The binder covered a patch of ureidoglycolate lyase from Pseudomonadota made mostly of loops, with a little strand and a helix near the end of the chain. Leucines, valines and prolines lay there among arginines and acidic residues. All structures and changes in binding described here were predicted by computation, and none was measured.

The target sequence was: MKSPASALPALAIEPLSQAAFARFGDVIEAAAASATVAINDATAVRYPALATVDCQAEGGTAMISRCRAAARVLPFDIRLLERHPLGSQAFIPLRPLAYLVVVAKDPGSPPRAFLATAGQGVNFHRGTWHHPLLALEPASEFLIIDRVGPGDNCETVALDQCYQIARLDVASVRRSRRQ

The starting design, a helical minibinder of 94 residues, was: YSELVKEFLEDLKDEVMEFVEEEVEDIVKNPELAYTYRNMMMVAFLQELRDALQELGVSQEEIVELLIEFRELFEEFARELKEHVEELRRRARQ

Predicted structure:
Amino acid sequence: MKSPASALPALAIEPLSQAAFARFGDVIEAAAASATVAINDATAVRYPALATVDCQAEGGTAMISRCRAAARVLPFDIRLLERHPLGSQAFIPLRPLAYLVVVAKDPGSPPRAFLATAGQGVNFHRGTWHHPLLALEPASEFLIIDRVGPGDNCETVALDQCYQIARLDVASVRRSRRQ
Amino acid sequence: YSELVKEFLEDLKDEVMEFVEEEVEDIVKNPELAYTYRNMMMVAFLQELRDALQELGVSQEEIVELLIEFRELFEEFARELKEHVEELRRRARQ
């Protein structure tokens, strides 16, 4: 005897912050820097060491690419995860863009969904389980920094338990501010 | 349709400014509360604007242009909000 099928369990949308994301990777933004450096006769400020490019395994090198992504519509089903076992992968928006970063401890664990905005980028540490980025705005463009080299650097699994990212609407945001 | 975009932006600004006014004490301690609320509301209003334009039968190409316009207007508000929160923090220190 089986219970009736239920809707996919929902993933709450969390704001992206280094503290919340630390297990999965780095948030690339000025607020994540532990120090700043004045440069060029104090006409600029550097925010150093936001991430490290991990690409040397099995003779790899770093590669810089651009990505143009179509906006996705919420609600959205999370049905797969991928990882890159030989290197890190950074995505840096080329303008302030809203997009979702979905990561998990492993394919058997519930994923977490982070809302990135205001120009925040991310760097997935080597082997971090993630969903491809979910752009929420038209004309979304990213700089990608990741590994190129020999070896198998992309592992994809279909999830046994799928999840849904629900629509983020005005009423739900108002409710989140309740004390 | 640009007037609709401006109306949605004004509604977003009203929501965020009401939050800031109600939560001033917490925001001066942690400005990120204001920016998080602003960002969540921006996504919510963006989605509602897209839905409204689709219901009106606006082409996908024009919808894209109008959502980009909404983002541009939002960026102006985001700068204004940051200045306002910084002023609130300065006054709280006096």
């Amino acid at each position: 005897m089986k219970s009736p099928a239920s809707a996919l369990p929902a993933l709450a949308i969390e704001p992206l912050s280094q503290a919340a994301f630390a297990r999965f990777g780095d948030v690339i933004e000025a607020a994540a820097a532990s120090a700043t450096v004045a440069i060029n006769d104090a006409t600029a400020v550097r925010y150093p060491a936001l991430a490290t490019v991990d690409c040397q395994a099995e003779g790899g090198t770093a590669m810089i690419s651009r990505c143009r992504a179509a906006a996705r519509v919420l609600p959205f089903d999370i049905r797969l995860l991928e990882r890159h076992p030989l290197g890190s992968q950074a995505f840096i928006p080329l303008r302030p863009l809203a997009y979702l970063v979905v990561v998990a401890k492993d394919p058997g664990s519930p994923p977490r969904a982070f809302l990135a905005t205001a120009g925040q980028g991310v760097n997935f540490h080597r082997g971090t389980w993630h969903h491809p980025l979910l752009a929420l705005e038209p004309a979304s463009e990213f700089l990608i920094i990741d590994r190129v080299g020999p070896g198998d650097n992309c592992e994809t699994v279909a999830l046994d338990q799928c999840y849904q990212i629900a629509r983020l609407d005005v009423a739900s945001v108002r409710r989140s501010r309740r004390q | 349709y640009s007037e609709l975009v401006k109306e949605f932006l004004e509604d977003l600004k009203d929501e965020v400014m009401e939050f800031v006014e109600e939560e001033v004490e917490d925001i001066v301690k942690n400005p990120e509360l204001a920016y998080t609320y602003r960002n969540m509301m921006m996504v919510a209003f963006l989605q509602e604007l897209r839905d409204a334009l689709q219901e009106l039968g606006v082409s996908q190409e024009e919808i894209v242009e109008l959502l980009i316009e909404f983002r541009e207007l939002f960026e102006e508000f985001a700068r204004e909000l940051k200045e306002h929160v910084e002023e609130l923090r300065r006054r709280a220190r006096q």

Each variant was made from, and compared with, the best design so far, called the parent sequence.

As a variant of the starting design, Glu23Asp was predicted to be a far weaker binder. Neither side chain, on the binder's first helix, held a steady contact with the target. Elsewhere, binder Asn39 lost its hydrogen bond to target Thr117 and binder Val43 left target Leu115, but the local contacts did not explain why a shorter acid cost so much.

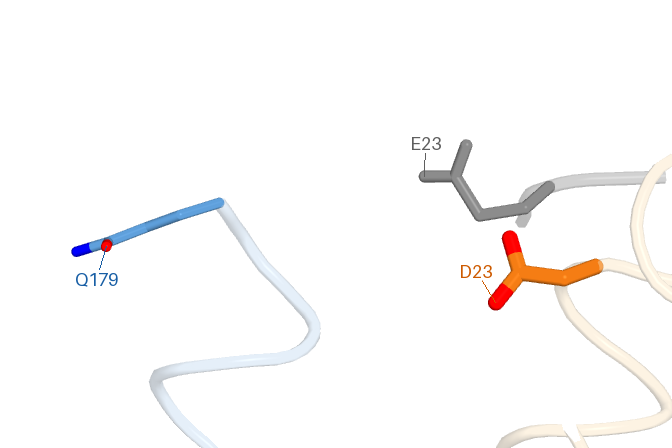
Glu23Asp is shown with target Gln179, with the old side chain in gray, the new one in orange and the target in blue. The close-ups each come from a single predicted structure, whose polar contacts are dashed; some don't hold up in repeat predictions, and the text doesn't count them.

When Met40Val was introduced, the computed verdict for binding was impairment. From the second helix, methionine had reached a hydrophobic cluster of target Ile13, Leu168 and Val173. Valine kept only Val173, probably because it was too short to span the cluster.

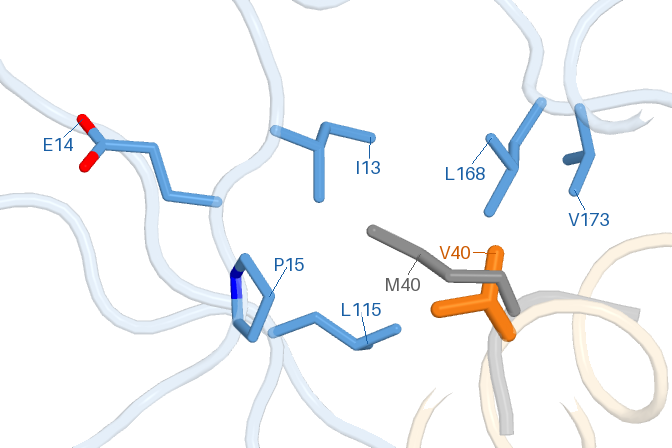
Met40Val is shown with target Ile13, Glu14, Pro15, Leu115, Leu168 and Val173.

In the model, Arg71His appeared to compromise binding severely. Arginine, on the third helix, had rested against target Pro96 and formed a salt bridge with target Glu137. Histidine, shorter and mostly uncharged, kept the proline contact but lost the bridge, suggesting that this site needed a positive charge with a long reach.

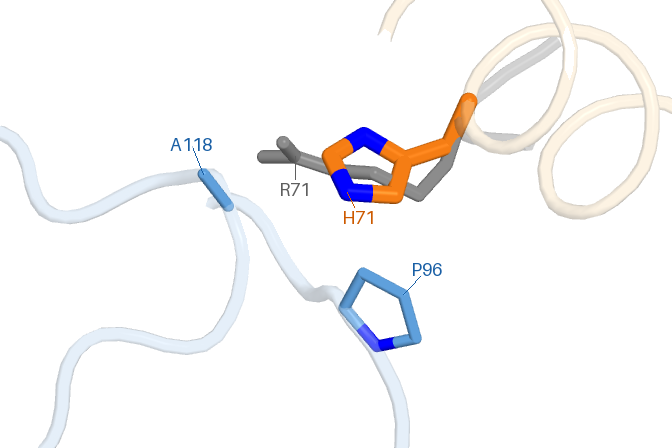
Arg71His is shown with target Pro96 and Ala118, with the old binder laid onto the new pose.

Relative to the parent sequence, Val64Trp was a weaker predicted binder. Valine on the third helix had touched target Pro138, and tryptophan added the neighboring Ala139. The extra contact did not pay, perhaps because such a bulky ring was awkward to accommodate against this loop.

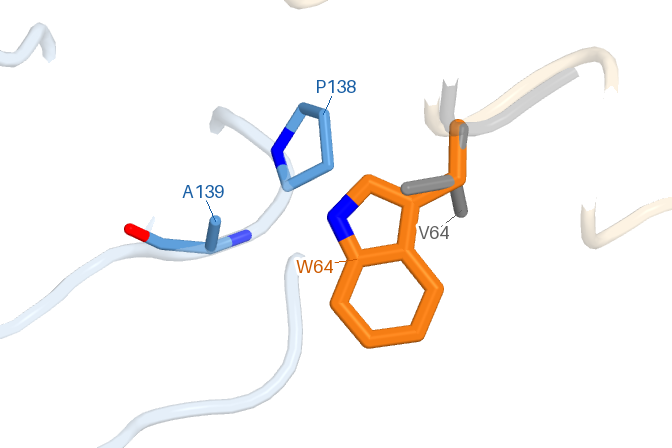
Val64Trp is shown with target Pro138 and Ala139.

With Ile68Tyr, the verdict for predicted binding was no change. Isoleucine on the third helix had only grazed target Pro138 and Ala139, whereas tyrosine lay against target Arg95. Aromatic rings often pair well with arginine, but this contact brought no evident advantage, and isoleucine stayed.

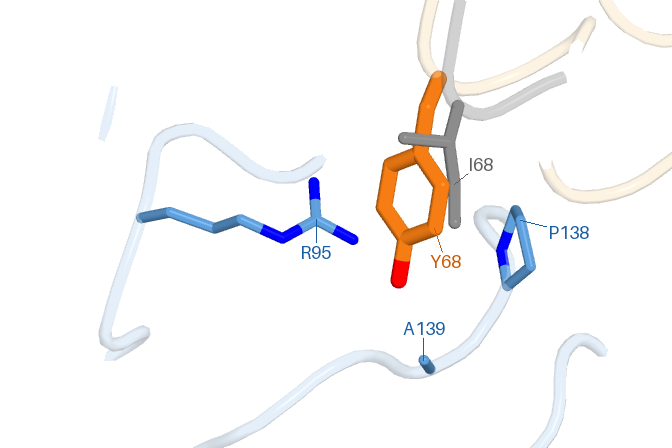
Ile68Tyr is shown with target Arg95, Pro138 and Ala139.

By the calculation, Phe19Gln appeared to be neutral. Both side chains reached from the first helix to target Arg177, so that contact did not require a ring. Binder Glu23 also gained a salt bridge to the same arginine, which may have offset any loss. The replacement was not kept.

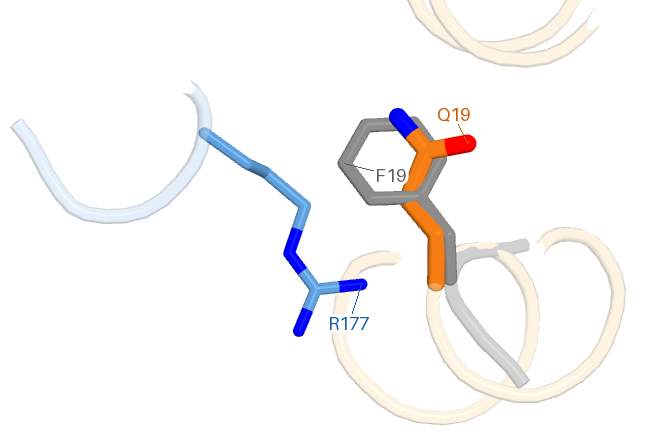
Phe19Gln is shown with target Arg177.

The Ala44Glu variant was modelled as a weaker binder than the parent sequence. Alanine on the second helix had fitted against target Asp169 and Val170. Glutamate still touched Val170 but brought its negative charge close to Asp169, and the binder shifted on the target. Repulsion and added bulk were both plausible causes.

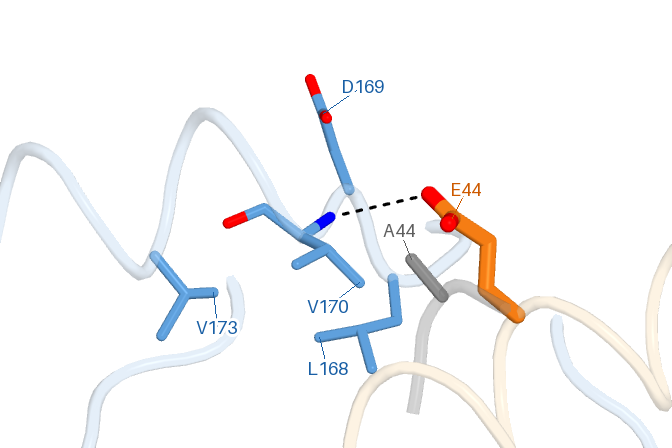
Ala44Glu is shown with target Leu168, Asp169, Val170 and Val173.

When Met40Ile was introduced, the prediction was impaired binding. Like valine, isoleucine held on to target Val173 and lost Ile13 and Leu168. Hydrophobic character alone seemed insufficient: both replacements branched close to the backbone and lacked the reach of methionine.

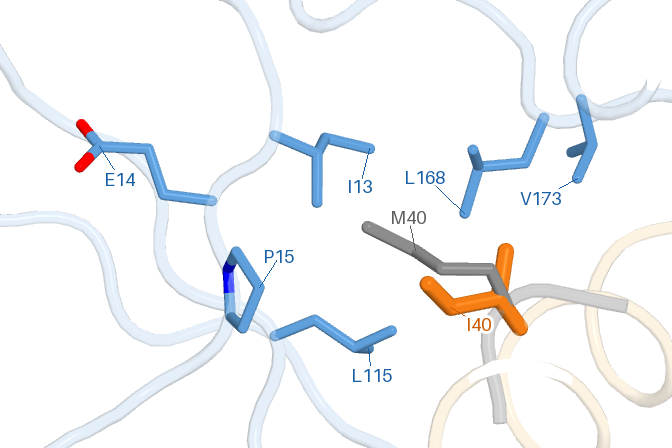
Met40Ile is shown with target Ile13, Glu14, Pro15, Leu115, Leu168 and Val173.

In the model, Arg50Tyr appeared to leave binding about the same. On the second helix, tyrosine turned a marginal contact with target Val73 into a closer one. The pose shifted, adding contacts with target Ala118 and giving up others with Pro15 and Leu115. These changes may have cancelled out, and arginine was retained.

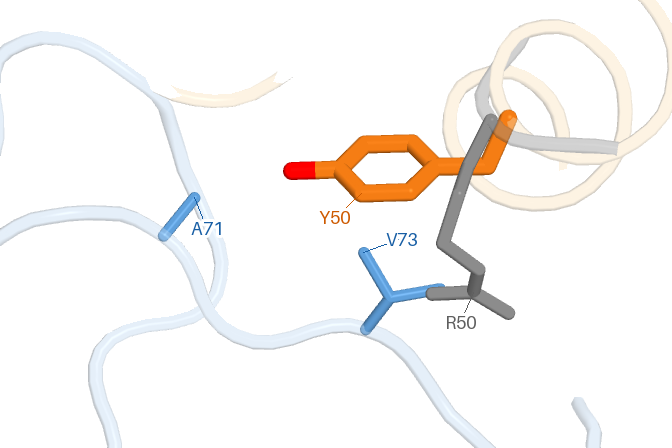
Arg50Tyr is shown with target Ala71 and Val73, with the old binder laid onto the new pose.

As a variant of the parent sequence, Tyr37Gln was expected to bind more weakly. Tyrosine on the second helix had lain against target Val173 and Arg177, while glutamine scarcely reached Val173. Binder Phe19 and Glu22 also lost their contacts with Arg177, so the broad ring may have helped to hold that arginine in place.

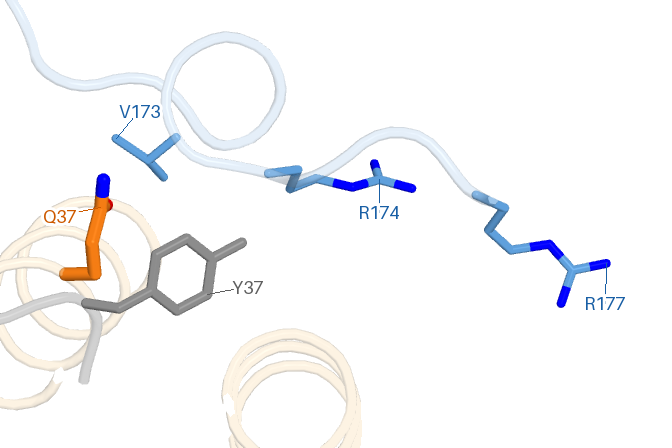
Tyr37Gln is shown with target Val173, Arg174 and Arg177.

With Glu48Leu, the computed verdict for binding was improvement. Glutamate on the second helix had brushed target Arg167, Asp169 and Val170, and leucine brushed only Arg167. No new packing explained the gain, which may have come from removing a negative charge near Asp169. This variant became the parent sequence.

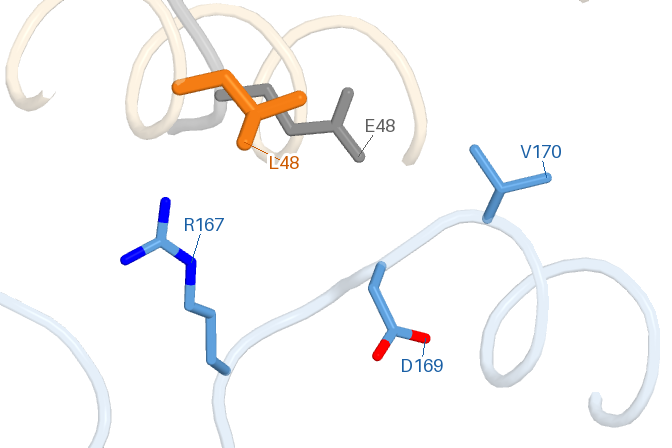
Glu48Leu is shown with target Arg167, Asp169 and Val170.

By the calculation, Met40Phe appeared to boost binding. In this parent sequence, methionine touched only target Leu168 and Val173. Phenylalanine kept both and added Ile13, Glu14, Pro15 and Leu115. Its flat ring probably filled the hydrophobic site that valine and isoleucine had left partly empty. It was carried forward with Glu48Leu.

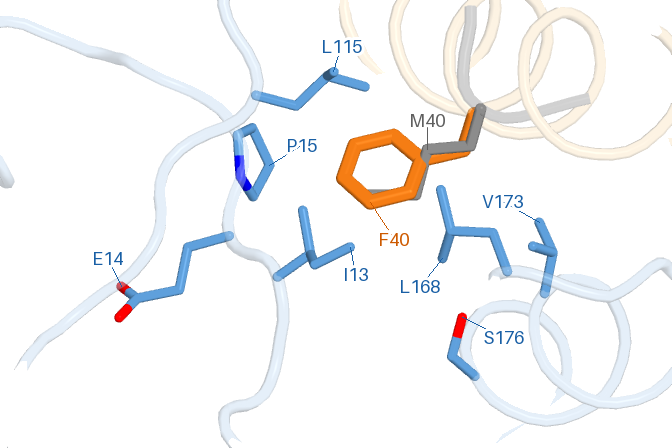
Met40Phe is shown with target Ile13, Glu14, Pro15, Leu115, Leu168, Val173 and Ser176.

The Leu46Val variant was predicted to be about as effective a binder as the parent sequence. Leucine on the second helix had only glancing contacts with target Leu136 and Glu137, and valine kept the one with Leu136. There was apparently little packing to lose, and leucine remained.

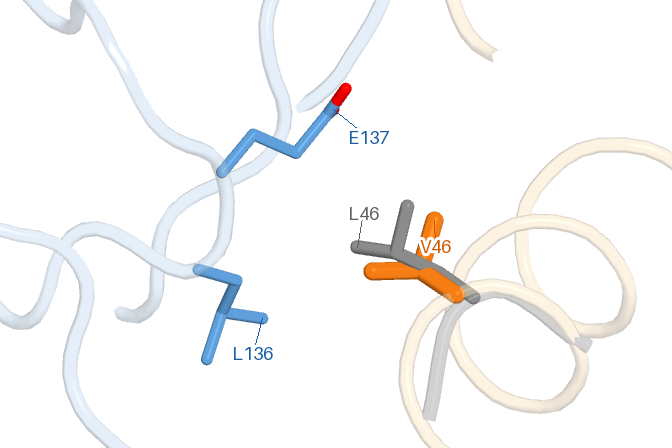
Leu46Val is shown with target Leu136 and Glu137.

When Phe40Trp was introduced, the verdict for modelled binding was impairment. Tryptophan touched the same target residues as phenylalanine, but binder Thr36, Val43 and Ala44 lost their respective contacts with target Pro15, Leu136 and Leu168. The larger ring probably overfilled the site and lifted its neighbors away.

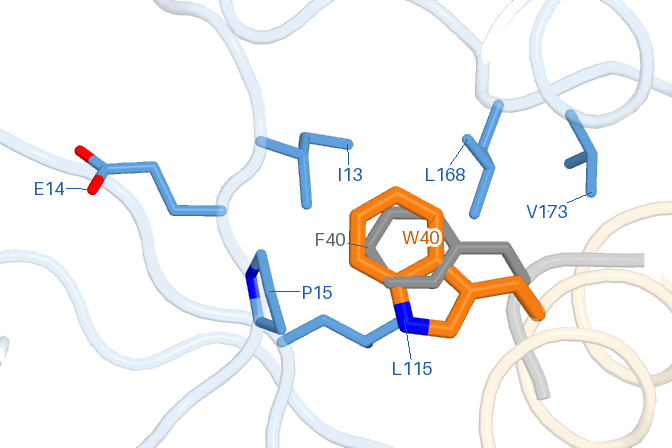
Phe40Trp is shown with target Ile13, Glu14, Pro15, Leu115, Leu168 and Val173.

In the model, Glu18Tyr appeared to be neutral. Glutamate on the first helix had no lasting partner, while tyrosine met target Arg178. Next door, binder Phe19 lost target Arg177, so one contact may simply have been traded for another. The parent sequence was unchanged.

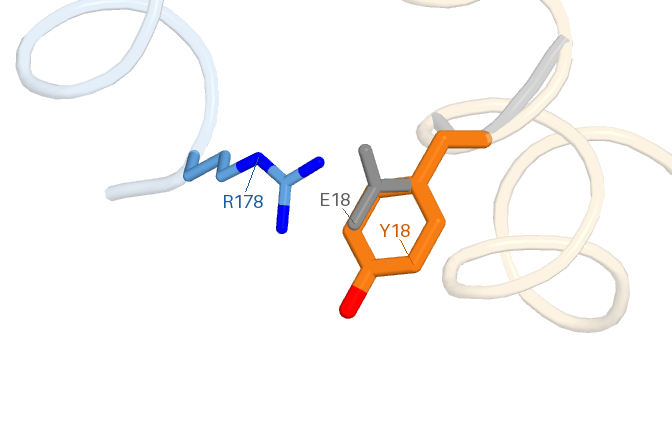
Glu18Tyr is shown with target Arg178.

As a variant of the parent sequence, Asp51Ser was computed to bind about equally well and was not adopted. Aspartate on the second helix had formed a salt bridge with target Arg167, and serine made a hydrogen bond to it instead. A neutral polar partner seemed sufficient for this arginine.

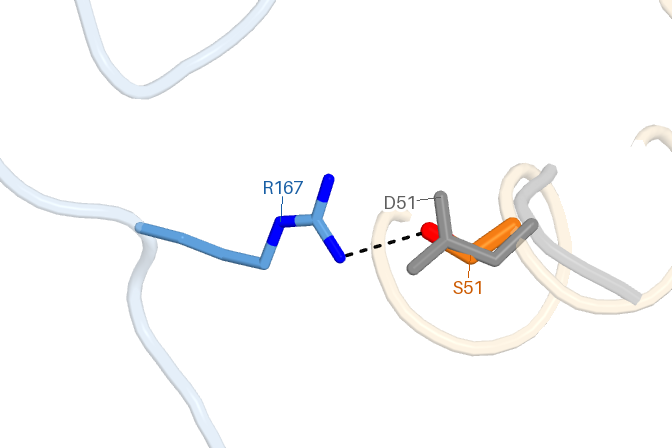
Asp51Ser is shown with target Arg167.

With Val64Asp, the predicted verdict for binding was improvement. Both residues sat against target Pro138, so the contacts did not account for the gain. Taken with the tryptophan result, it suggested that a small polar side chain suited this position. The replacement joined the parent sequence.

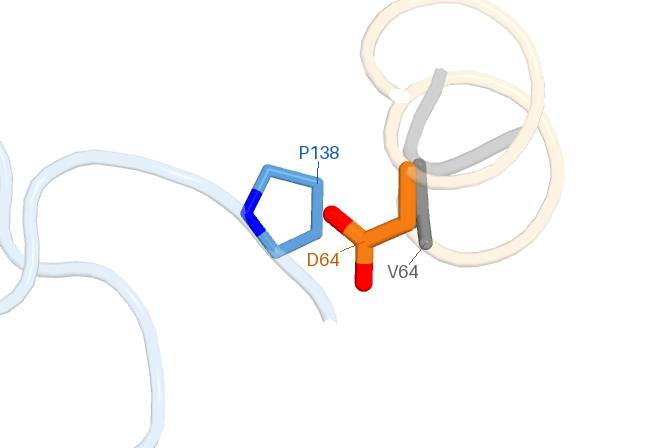
Val64Asp is shown with target Pro138.

By the calculation, Leu46Arg appeared to compromise binding severely. Where leucine had skimmed target Leu136 and Glu137, arginine pressed against Glu137 and formed a salt bridge. However, binder Arg71 lost its hydrogen bond to the backbone of target Pro96 and came near the positive charge of target Arg95. The new arginine may have competed for Glu137 and disturbed a better arrangement.

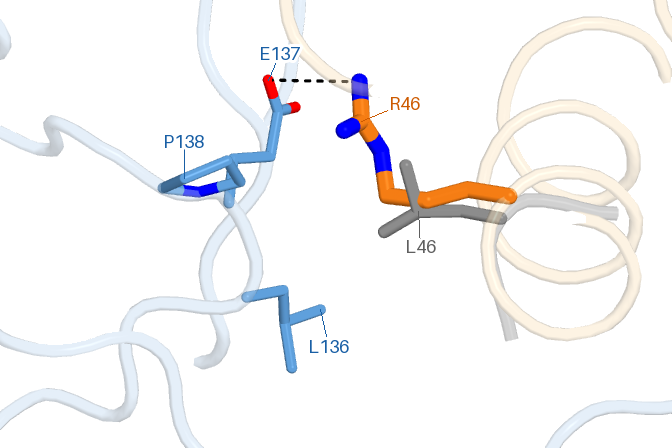
Leu46Arg is shown with target Leu136, Glu137 and Pro138.

The best design overall was Met40Phe + Glu48Leu + Val64Asp. It was predicted to bind far better than the starting design, and its interface was modelled with confidence.

Its sequence was: YSELVKEFLEDLKDEVMEFVEEEVEDIVKNPELAYTYRNFMMVAFLQLLRDALQELGVSQEEIDELLIEFRELFEEFARELKEHVEELRRRARQ

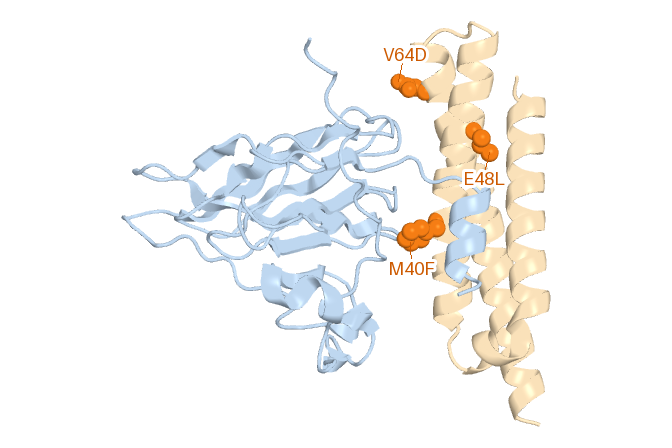
The whole final complex is shown with the target in pale blue, the binder in pale orange and the side chains that differ from the start as orange spheres.

The predictions favored an interface built around the binder's second helix. Position 40 did best with phenylalanine in the site lined by target Ile13, Leu115, Leu168 and Val173. Binder position 37 favored tyrosine over glutamine against the target helix, and position 44 favored small alanine over glutamate. Near target Asp169, binder position 48 did better with leucine than with an acid. On the third helix, the predictions favored arginine at 71, paired with target Glu137, and aspartate at 64, beside target Pro138. Binder positions 18, 19, 50, 51 and 68 tolerated the replacement tried at each, without gain.

In the binder, the predictions argued against valine, isoleucine or tryptophan at 40, glutamate at 44 or 48, tryptophan at 64, histidine at 71 and arginine at 46, where leucine or valine served. They also favored keeping Glu23 over the shorter aspartate, for reasons the contacts left unclear.